The target is a Nif11 domain-containing protein from Rubrobacteraceae.

Target sequence: MERQEGTGGYRRDEALMAVARLSISDADFLRGMKRDPASTLWQYGFALSPQEMREAEDFLGNRRDAGDDDIREDLEREIRASAERRIWNN

Starting nanobody, numbered sequentially along the chain: QVQLVETGGGLVQAGGSLRLSCAASGSISSIFLVGWFRQAPGKEREFVATITVAEGYTYYADSVKGRFTISRDNGKNMVYLQMHSLKPEDTAIYYCAARLEGYYSRSDKNRYWGQGTQVTVSS

Structure prediction before any mutation:
């Protein structure tokens, strides 16, 4: 599904969370990330830092045998944990 | 409108090296990702490497890691692909591609492709 975000600059400080949210909601994107993360990120218009890319690759590599629903549950937990850290650190 | 022009392709022996160049022109201020893709006869186009324009972060397909290096010169609006240790399976048409707007969008309107340059690696 196409989503127009406007013509402004790229929001790099939220890129990994946006990748996680899209992985939960878009089955084609999740499958692409499992198969070839760098290609999929380019095709969808994401750019991750090297640390963010390592985190994404490690997350998926540790779950190579997991089903998609289990991966989504883990991603939901990570998103919740990240939001709680931002609340406490602000 | 963005125009991308690749140069530097050619015939090279296995184990050899080539450097491809991608020159960008036109309305280029919104380009945030540049990448190289390749397509061998009878195969689908495949990802090779990408670089972020602002930060210079680079990513590579597993098949080329350690052999290829993508780089950029933002002052000249150039992106390069330095290829070493070339193998016959690297034979393909190589395309430069640019991605506008840094948001997650599948829109083809935000992607531009060059015409391609042929790389042929003989055994």
């Amino acid at each position: 599904m196409e989503r127009q975000e406007g013509t402004g600059g790229y929001r790099r400080d939220e890129a990994l969370m946006a990748v996680a949210r899209l992985s939960i909601s878009d089955a084609d994107f999740l499958r692409g990330m499992k198969r070839d993360p760098a290609s999929t990120l380019w095709q969808y218009g994401f750019a991750l830092s090297p640390q963010e890319m390592r985190e994404a690759e490690d997350f998926l590599g540790n779950r190579r045998d997991a089903g998609d629903d289990d991966i989504r549950e883990d991603l939901e937990r990570e998103i919740r944990a990240s939001a709680e850290r931002r609340i406490w650190n602000n | 409108q963005v125009q991308l022009v690749e140069t530097g392709g050619g015939l090279v022996q296995a184990g050899g090296s080539l450097r491809l160049s991608c020159a960008a022109s036109g309305s280029i201020s919104s380009i945030f990702l540049v990448g190289w893709f390749r397509q061998a006869p009878g195969k689908e186009r495949e990802f090779v490497a990408t670089i972020t324009v602002a930060e210079g972060y680079t990513y590579y397909a597993d098949s080329v890691k350690g052999r290829f290096t993508i780089s950029r010169d933002n002052g000249k609006n150039m992106v390069y692909l330095q290829m070493h240790s070339l193998k016959p399976e690297d034979t393909a048409i190589y395309y430069c591609a640019a991605r506008l707007e840094g948001y997650y969008s599948r829109s083809d309107k935000n992607r531009y492709w060059g015409q391609g340059t042929q790389v042929t690696v003989s055994s």

All structures and binding effects here come from computation, not experiment.

## Round 1: position 107

Ser107, in the binder's CDR3, has no steady hold on the target. Would Ser107→Thr be a step backward?

No, the prediction is more like standing still, and the starting design remains the baseline. Threonine finds no lasting partner either, so its extra methyl probably has little to act on.

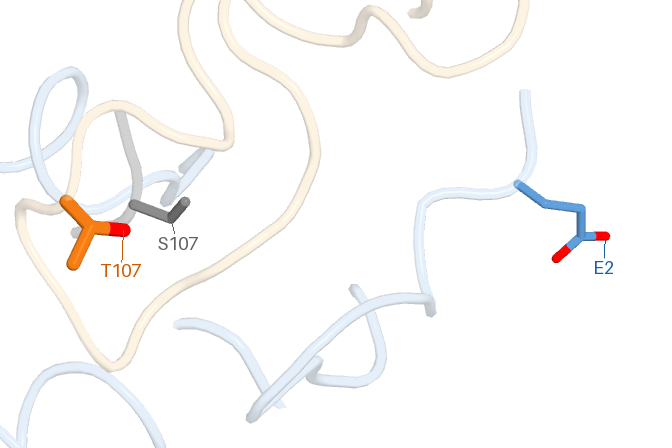
Ser107→Thr near the target's Glu2, with the old side chain gray, the new one orange and target residues blue. These views use one predicted model apiece and draw its polar contacts as dashes; a bond that most other predictions lack is treated as absent in the text.

## Round 2: positions 57, 102 and 106

The binder's Tyr57 lies against target Leu48, Ser49 and Pro50, its Gly102 grazes target Tyr10 and Gly45, and its Arg106 meets target Met1 and Tyr44. Is it true that Tyr57→Asp, Gly102→Ser and Arg106→Tyr would impair recognition?

True, predicted recognition suffers badly, and the baseline stays. The complex cannot be modelled reliably. Trading a ring for a small charged group beside a proline may hurt, but no swap is isolated.

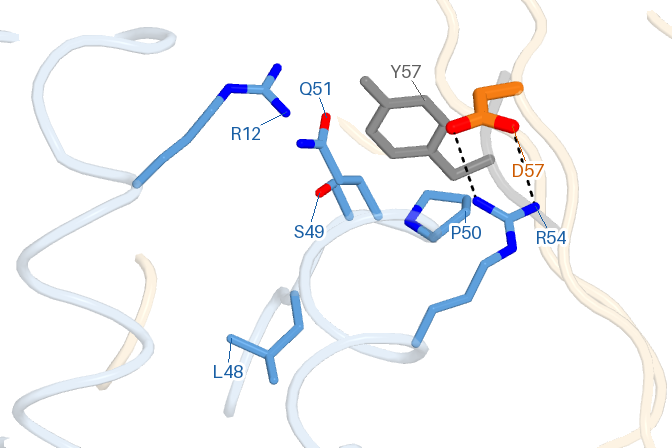
Tyr57→Asp with target residues including Leu48, Ser49 and Pro50.

## Round 3: position 32

Phe32, in CDR1, rests on the target's Gly45 and Ala47. Is there any binding benefit from Phe32→Leu?

Yes, a predicted benefit, and this becomes the baseline. Leucine keeps both contacts, while binder Thr52 reaches target Ala47 and binder Tyr104 reaches target Gly45. A smaller nonpolar side chain may let its neighbours settle closer.

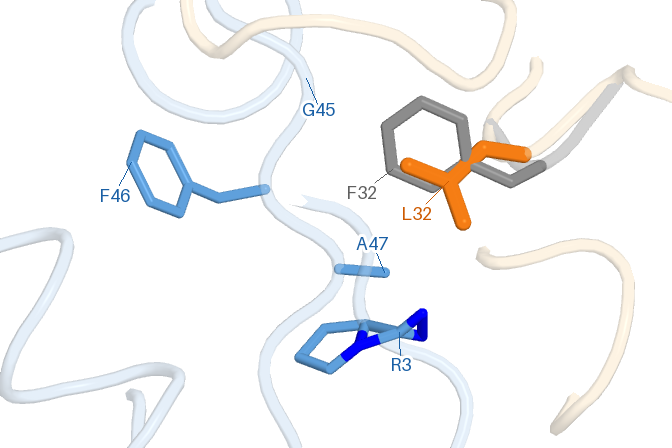
Phe32→Leu by target Gly45, Phe46 and Ala47, with the old binder laid onto the new pose.

## Round 4: position 102

In this baseline, CDR3's Gly102 has no lasting target contact. Would Gly102→Phe set the binder back?

Yes, predicted binding worsens, so glycine stays. The ring only brushes target Tyr44. Binder Arg99 gains a hydrogen bond to target Trp42's backbone, but binder Ser105 loses its backbone bond to target Tyr44, and the binder's Leu33 and Tyr104 lose some packing. The loop may need glycine's flexibility.

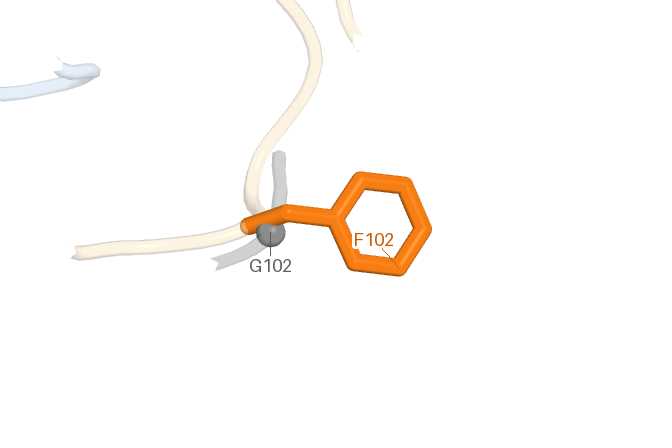
Gly102→Phe, with no target residue close enough to draw.

## Round 5: positions 34, 35 and 99

The binder's Val34 and Gly35 skim target Trp42. Its Arg99 runs along target residues 42 to 45, hydrogen-bonding to the backbone of Gln43 and Tyr44. Is it fair to say Val34→Leu, Gly35→Glu and Arg99→Gln would impair recognition?

It is: the prediction falls sharply, and all three are dropped. No trustworthy complex emerges. Crowding the target's tryptophan with a charge and giving up arginine's bonds are both plausible causes.

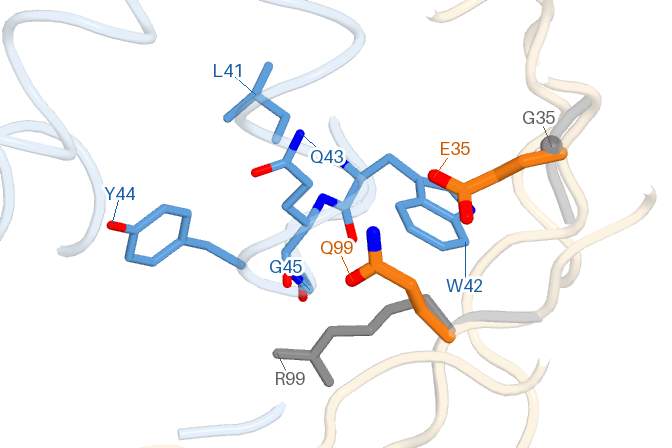
Arg99→Gln and Gly35→Glu by target Leu41 to Gly45, with the variant laid onto the earlier design's pose.

## Round 6: positions 57, 106 and 111

The binder's Tyr57 now touches target Ser49 and Pro50, its Arg106 target Tyr44, and its Arg111 target Trp42. Does anything come of Tyr57→Trp, Arg106→Lys and Arg111→Ile?

Yes, a predicted gain, and all three enter the baseline. Each keeps its old contacts, and Trp57 adds target Leu48. Binder Thr50 now packs against and hydrogen-bonds to target Trp42, while binder Trp113 lets go of it. The broader ring and nonpolar isoleucine may suit these hydrophobic partners, though the credit cannot be divided.

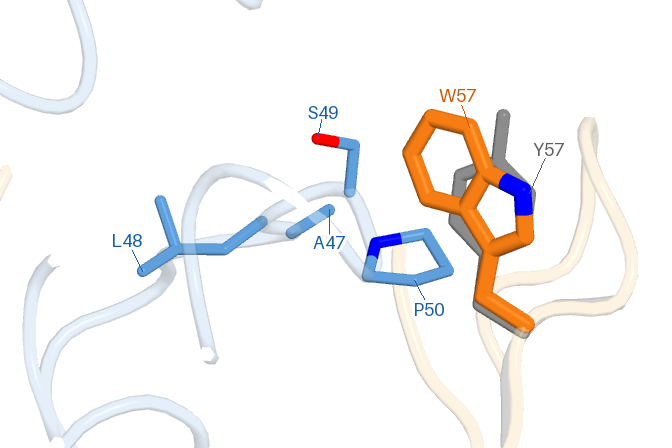
Tyr57→Trp beside target Ala47, Leu48, Ser49 and Pro50.

## Round 7: positions 33, 103 and 111

The binder's Leu33 spans target Trp42, Gly45 and Ala47, its Tyr103 grazes target Tyr44, and its Ile111 leans on target Trp42. Would Leu33→Val, Tyr103→Asp and Ile111→Val be a step backward?

Yes, a long one in the prediction, so the baseline holds. Val33 reaches only target Trp42, Val111 hardly does, and Asp103 has no steady partner. The hydrogen bonds from binder Thr50 to target Trp42 and from binder Arg99 to target Tyr44 vanish. Shorter side chains probably loosen the fit.

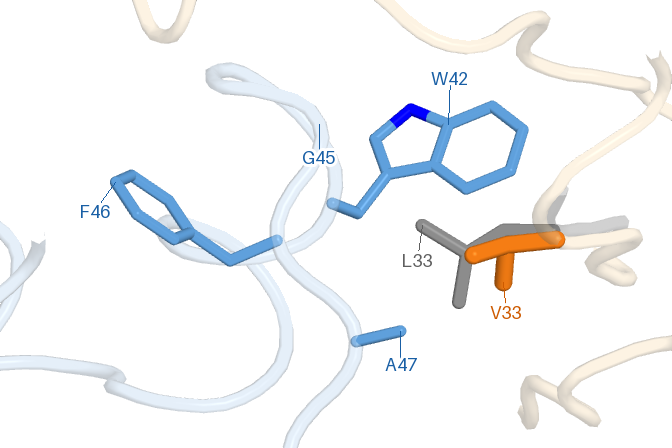
Leu33→Val with target Trp42, Gly45, Phe46 and Ala47.

## Round 8: positions 33, 57 and 106

Binder Leu33 has those same partners, binder Trp57 covers target Leu48 to Pro50, and binder Lys106 meets target Tyr44. Leu33→Met, Trp57→Tyr and Lys106→Pro would impair recognition: true?

True, and heavily so in the model; none is kept. Yet every contact survives, and Met33 adds target Phe46. The contacts do not explain the loss, although proline could strain CDR3.

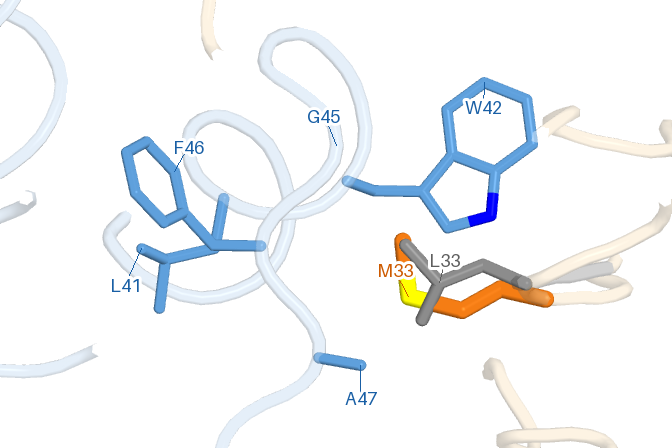
Leu33→Met with target Leu41, Trp42 and Gly45 to Ala47.

## Round 9: positions 33, 34 and 111

The binder's Leu33 and Ile111 both press on target Trp42, which its Val34 just brushes. Is there any benefit from Leu33→Ser, Val34→Glu and Ile111→Gly?

None. They are a severe predicted liability and are discarded. Ser33 hydrogen-bonds to target Trp42 but gives up the packing, Glu34 stays marginal, and Gly111 loses contact. The binder's Thr50, Tyr59 and Arg99 each lose a hydrogen bond. One new polar contact seems a poor trade for nonpolar cover.

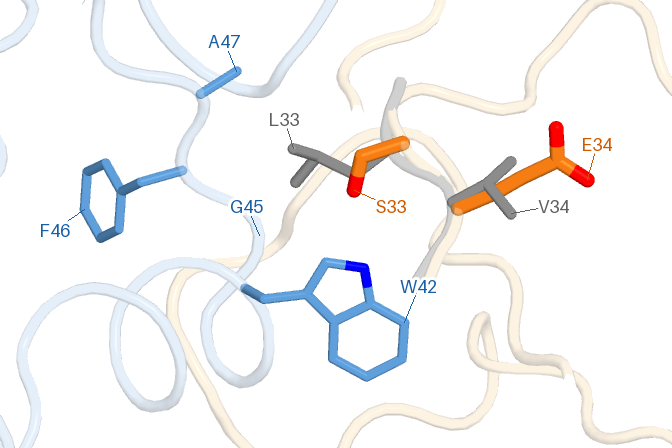
Leu33→Ser and Val34→Glu near target Trp42 and Gly45 to Ala47.

## Round 10: positions 50, 107 and 111

Binder Thr50 hydrogen-bonds to target Trp42, binder Ile111 lies against that ring, and binder Ser107 skims target Gln43. Would Thr50→Asn, Ser107→Lys and Ile111→Leu cost the binder ground?

Yes, modelled binding weakens, and the baseline stands. Lys107 reaches target Gln43 and Tyr44 and Leu111 keeps Trp42, but Asn50 only grazes target Ala38 and Trp42. Binder Arg99 also loses its bond to target Tyr44. The new contacts may not repay the lost ones.

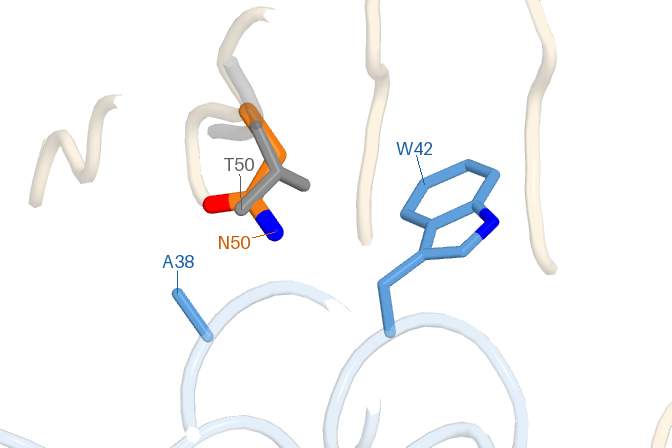
Thr50→Asn beside target Ala38 and Trp42.

## Round 11: position 103

CDR3's Tyr103 makes only glancing contact with target Tyr44. Is it true that Tyr103→Pro would impair recognition?

Not true; predicted recognition stays about level, and the baseline is unchanged. Proline makes the same faint contact, suggesting that the aromatic ring contributes little.

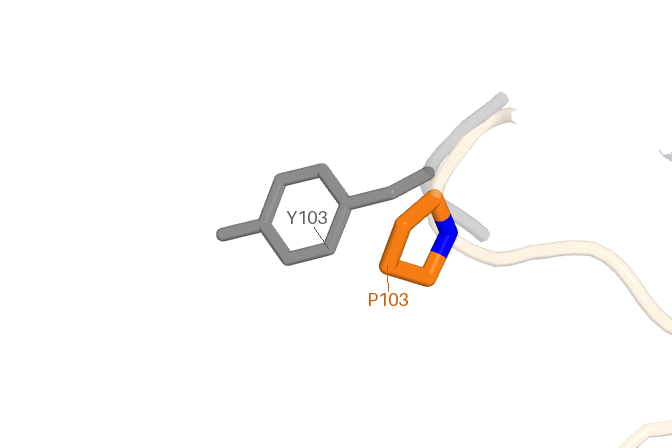
Tyr103→Pro, with no target residue near enough to show.

## Round 12: positions 35, 103 and 104

The binder's Gly35 and Tyr103 graze target Trp42 and Tyr44 respectively, and its Tyr104 rests on target Tyr10, Ala18 and Phe46. Any benefit from Gly35→Ala, Tyr103→Pro and Tyr104→His?

Yes, binding is predicted to improve, and the trio joins the baseline. Ala35 sits against target Trp42, while His104 keeps target Phe46 and hydrogen-bonds to the backbone of Tyr44 and Gly45. Binder Lys106 gains a salt bridge to target Asp28, and binder Trp113 returns to target Trp42 as Thr50 loses its hold there. Proline alone was neutral, so the gap-filling methyl, the histidine's bonds or both probably help.

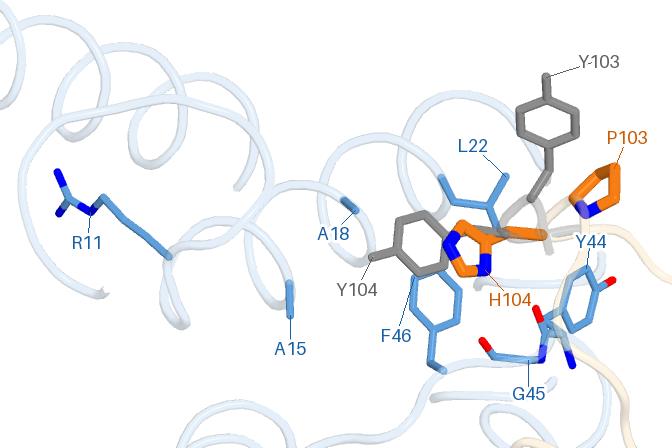
Tyr104→His and Tyr103→Pro with target residues including Ala18, Tyr44, Gly45 and Phe46.

## Round 13: positions 33, 50 and 59

Binder Leu33 touches target Trp42 and Gly45, and binder Thr50 skims Trp42. Binder Tyr59 hydrogen-bonds to the backbone of target Leu48 and Ser49 and lies on Met53. Would Leu33→Tyr, Thr50→Leu and Tyr59→Ser be a step backward?

Yes, predicted binding drops steeply, and the swaps are set aside. Tyr33 adds packing and backbone hydrogen bonds, and Leu50 meets target Trp42. However, Ser59 appears too short to make tyrosine's bonds, and binder Lys106 loses its salt bridge.

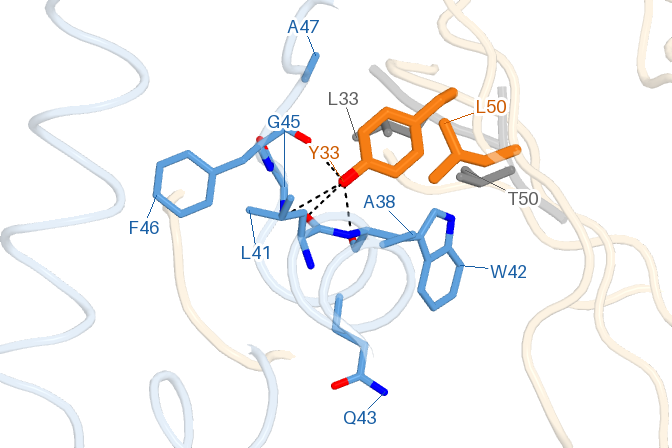
Leu33→Tyr and Thr50→Leu with target residues including Leu41, Trp42, Gly45 and Phe46.

## Round 14: positions 33, 97 and 99

The binder's Leu33, Ala97 and Arg99 surround target Trp42, with the arginine bonded to the backbone of target Gln43 and Tyr44. Is it true that Leu33→Ile, Ala97→Leu and Arg99→Gln would impair recognition?

True, the computed loss is large, and the baseline remains. Ile33 and Leu97 keep their contacts, but Gln99 bonds instead to the backbone of target Trp42 and Gly45, without arginine's packing. Binder Leu32 loses its contacts and Lys106 its salt bridge, suggesting a shifted fit.

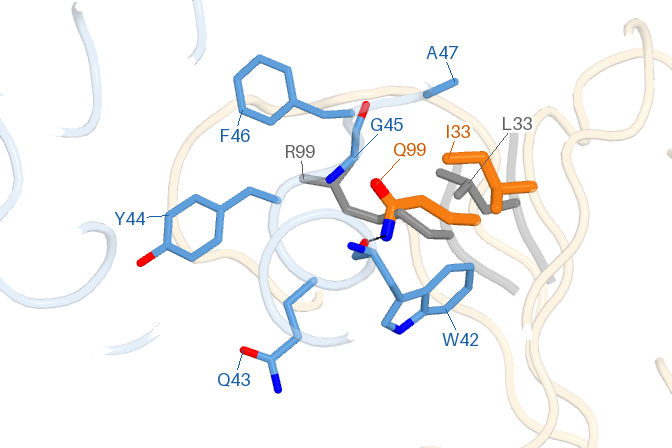
Arg99→Gln and Leu33→Ile along target Trp42 to Ala47.

## Round 15: positions 35, 104 and 106

Binder Ala35 touches target Trp42, binder His104 bonds to the backbone of target Tyr44 and Gly45, and binder Lys106 pairs with target Asp28. Is anything gained by Ala35→Gly, His104→Tyr and Lys106→Arg?

No, they are a predicted liability and are not kept. Gly35 hardly reaches target Trp42. Tyr104 keeps a bond to target Tyr44 but none to Gly45, and Arg106 misses the salt bridge despite its charge. This supports the reading of round 12 without isolating a swap.

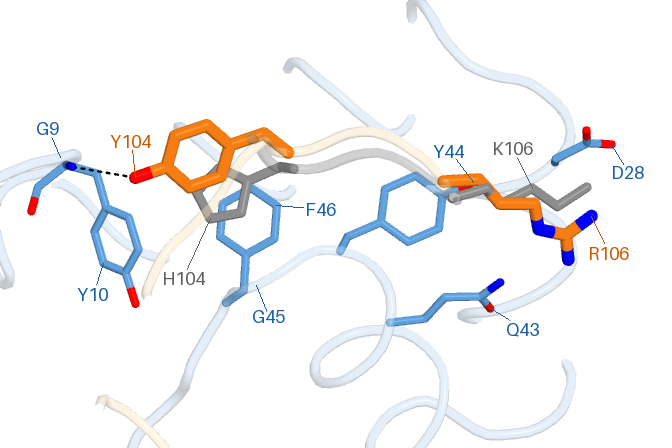
His104→Tyr and Lys106→Arg with target residues including Tyr10, Asp28 and Gln43 to Phe46.

## Round 16: positions 32, 59 and 111

Binder Leu32 rests on target Gly45 and Ala47, binder Tyr59 bonds to the backbone of target Leu48 and Ser49, and binder Ile111 meets target Trp42. Would Leu32→Arg, Tyr59→Ile and Ile111→Val move the binder backward?

Yes, expected binding worsens, and the baseline stays. Val111 still touches target Trp42, but Arg32 only brushes target Ala47. Ile59 keeps target Met53 but has no hydroxyl for the backbone bonds. Binder Lys106's salt bridge also goes, and these losses probably add up.

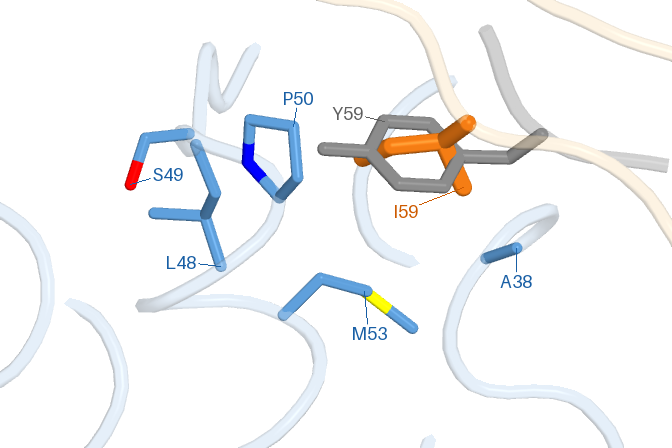
Tyr59→Ile beside target Ala38, Leu48, Ser49, Pro50 and Met53.

## The resulting design

Which design comes out best?

The round 12 design does, with a confidently modelled interface and far better predicted binding than the start. It carries Phe32→Leu, Gly35→Ala, Tyr57→Trp, Tyr103→Pro, Tyr104→His, Arg106→Lys and Arg111→Ile.

Final sequence: QVQLVETGGGLVQAGGSLRLSCAASGSISSILLVAWFRQAPGKEREFVATITVAEGWTYYADSVKGRFTISRDNGKNMVYLQMHSLKPEDTAIYYCAARLEGPHSKSDKNIYWGQGTQVTVSS

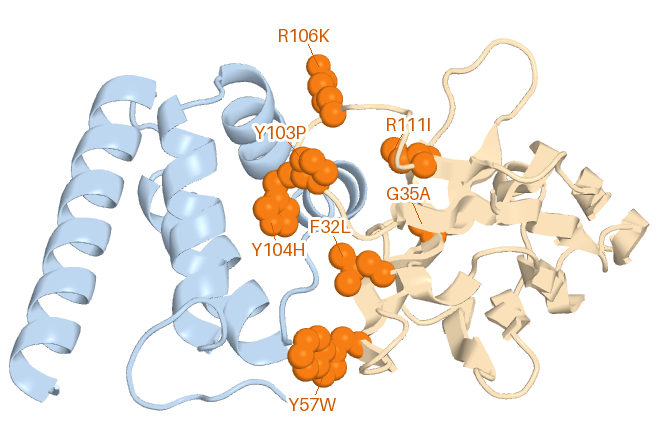
The whole final complex, with the target pale blue, the binder pale orange and side chains that differ from the start as orange spheres.

## What the target wants

What do the predictions favor?

They favor close, largely nonpolar cover for the target's Trp42, supplied by the binder's Leu33, Ala35, Phe37, Ala97, Ile111 and Trp113. Leucine beats phenylalanine at binder position 32, over target Gly45 and Ala47, and a broad ring at 57 suits target Leu48 to Pro50. The target's exposed backbone calls for hydrogen-bond donors, here binder Arg99 and His104 along Gln43 to Gly45 and binder Tyr59 at Leu48 and Ser49. Lysine at binder position 106 can pair with target Asp28, while 103 and 107 tolerate some change.

The predictions disfavor bulk at binder position 102. They also disfavor every design that replaces the binder's Leu33, Tyr59 or Arg99, or puts an acidic side chain near target Trp42, although those swaps always come in groups and their individual costs remain uncertain.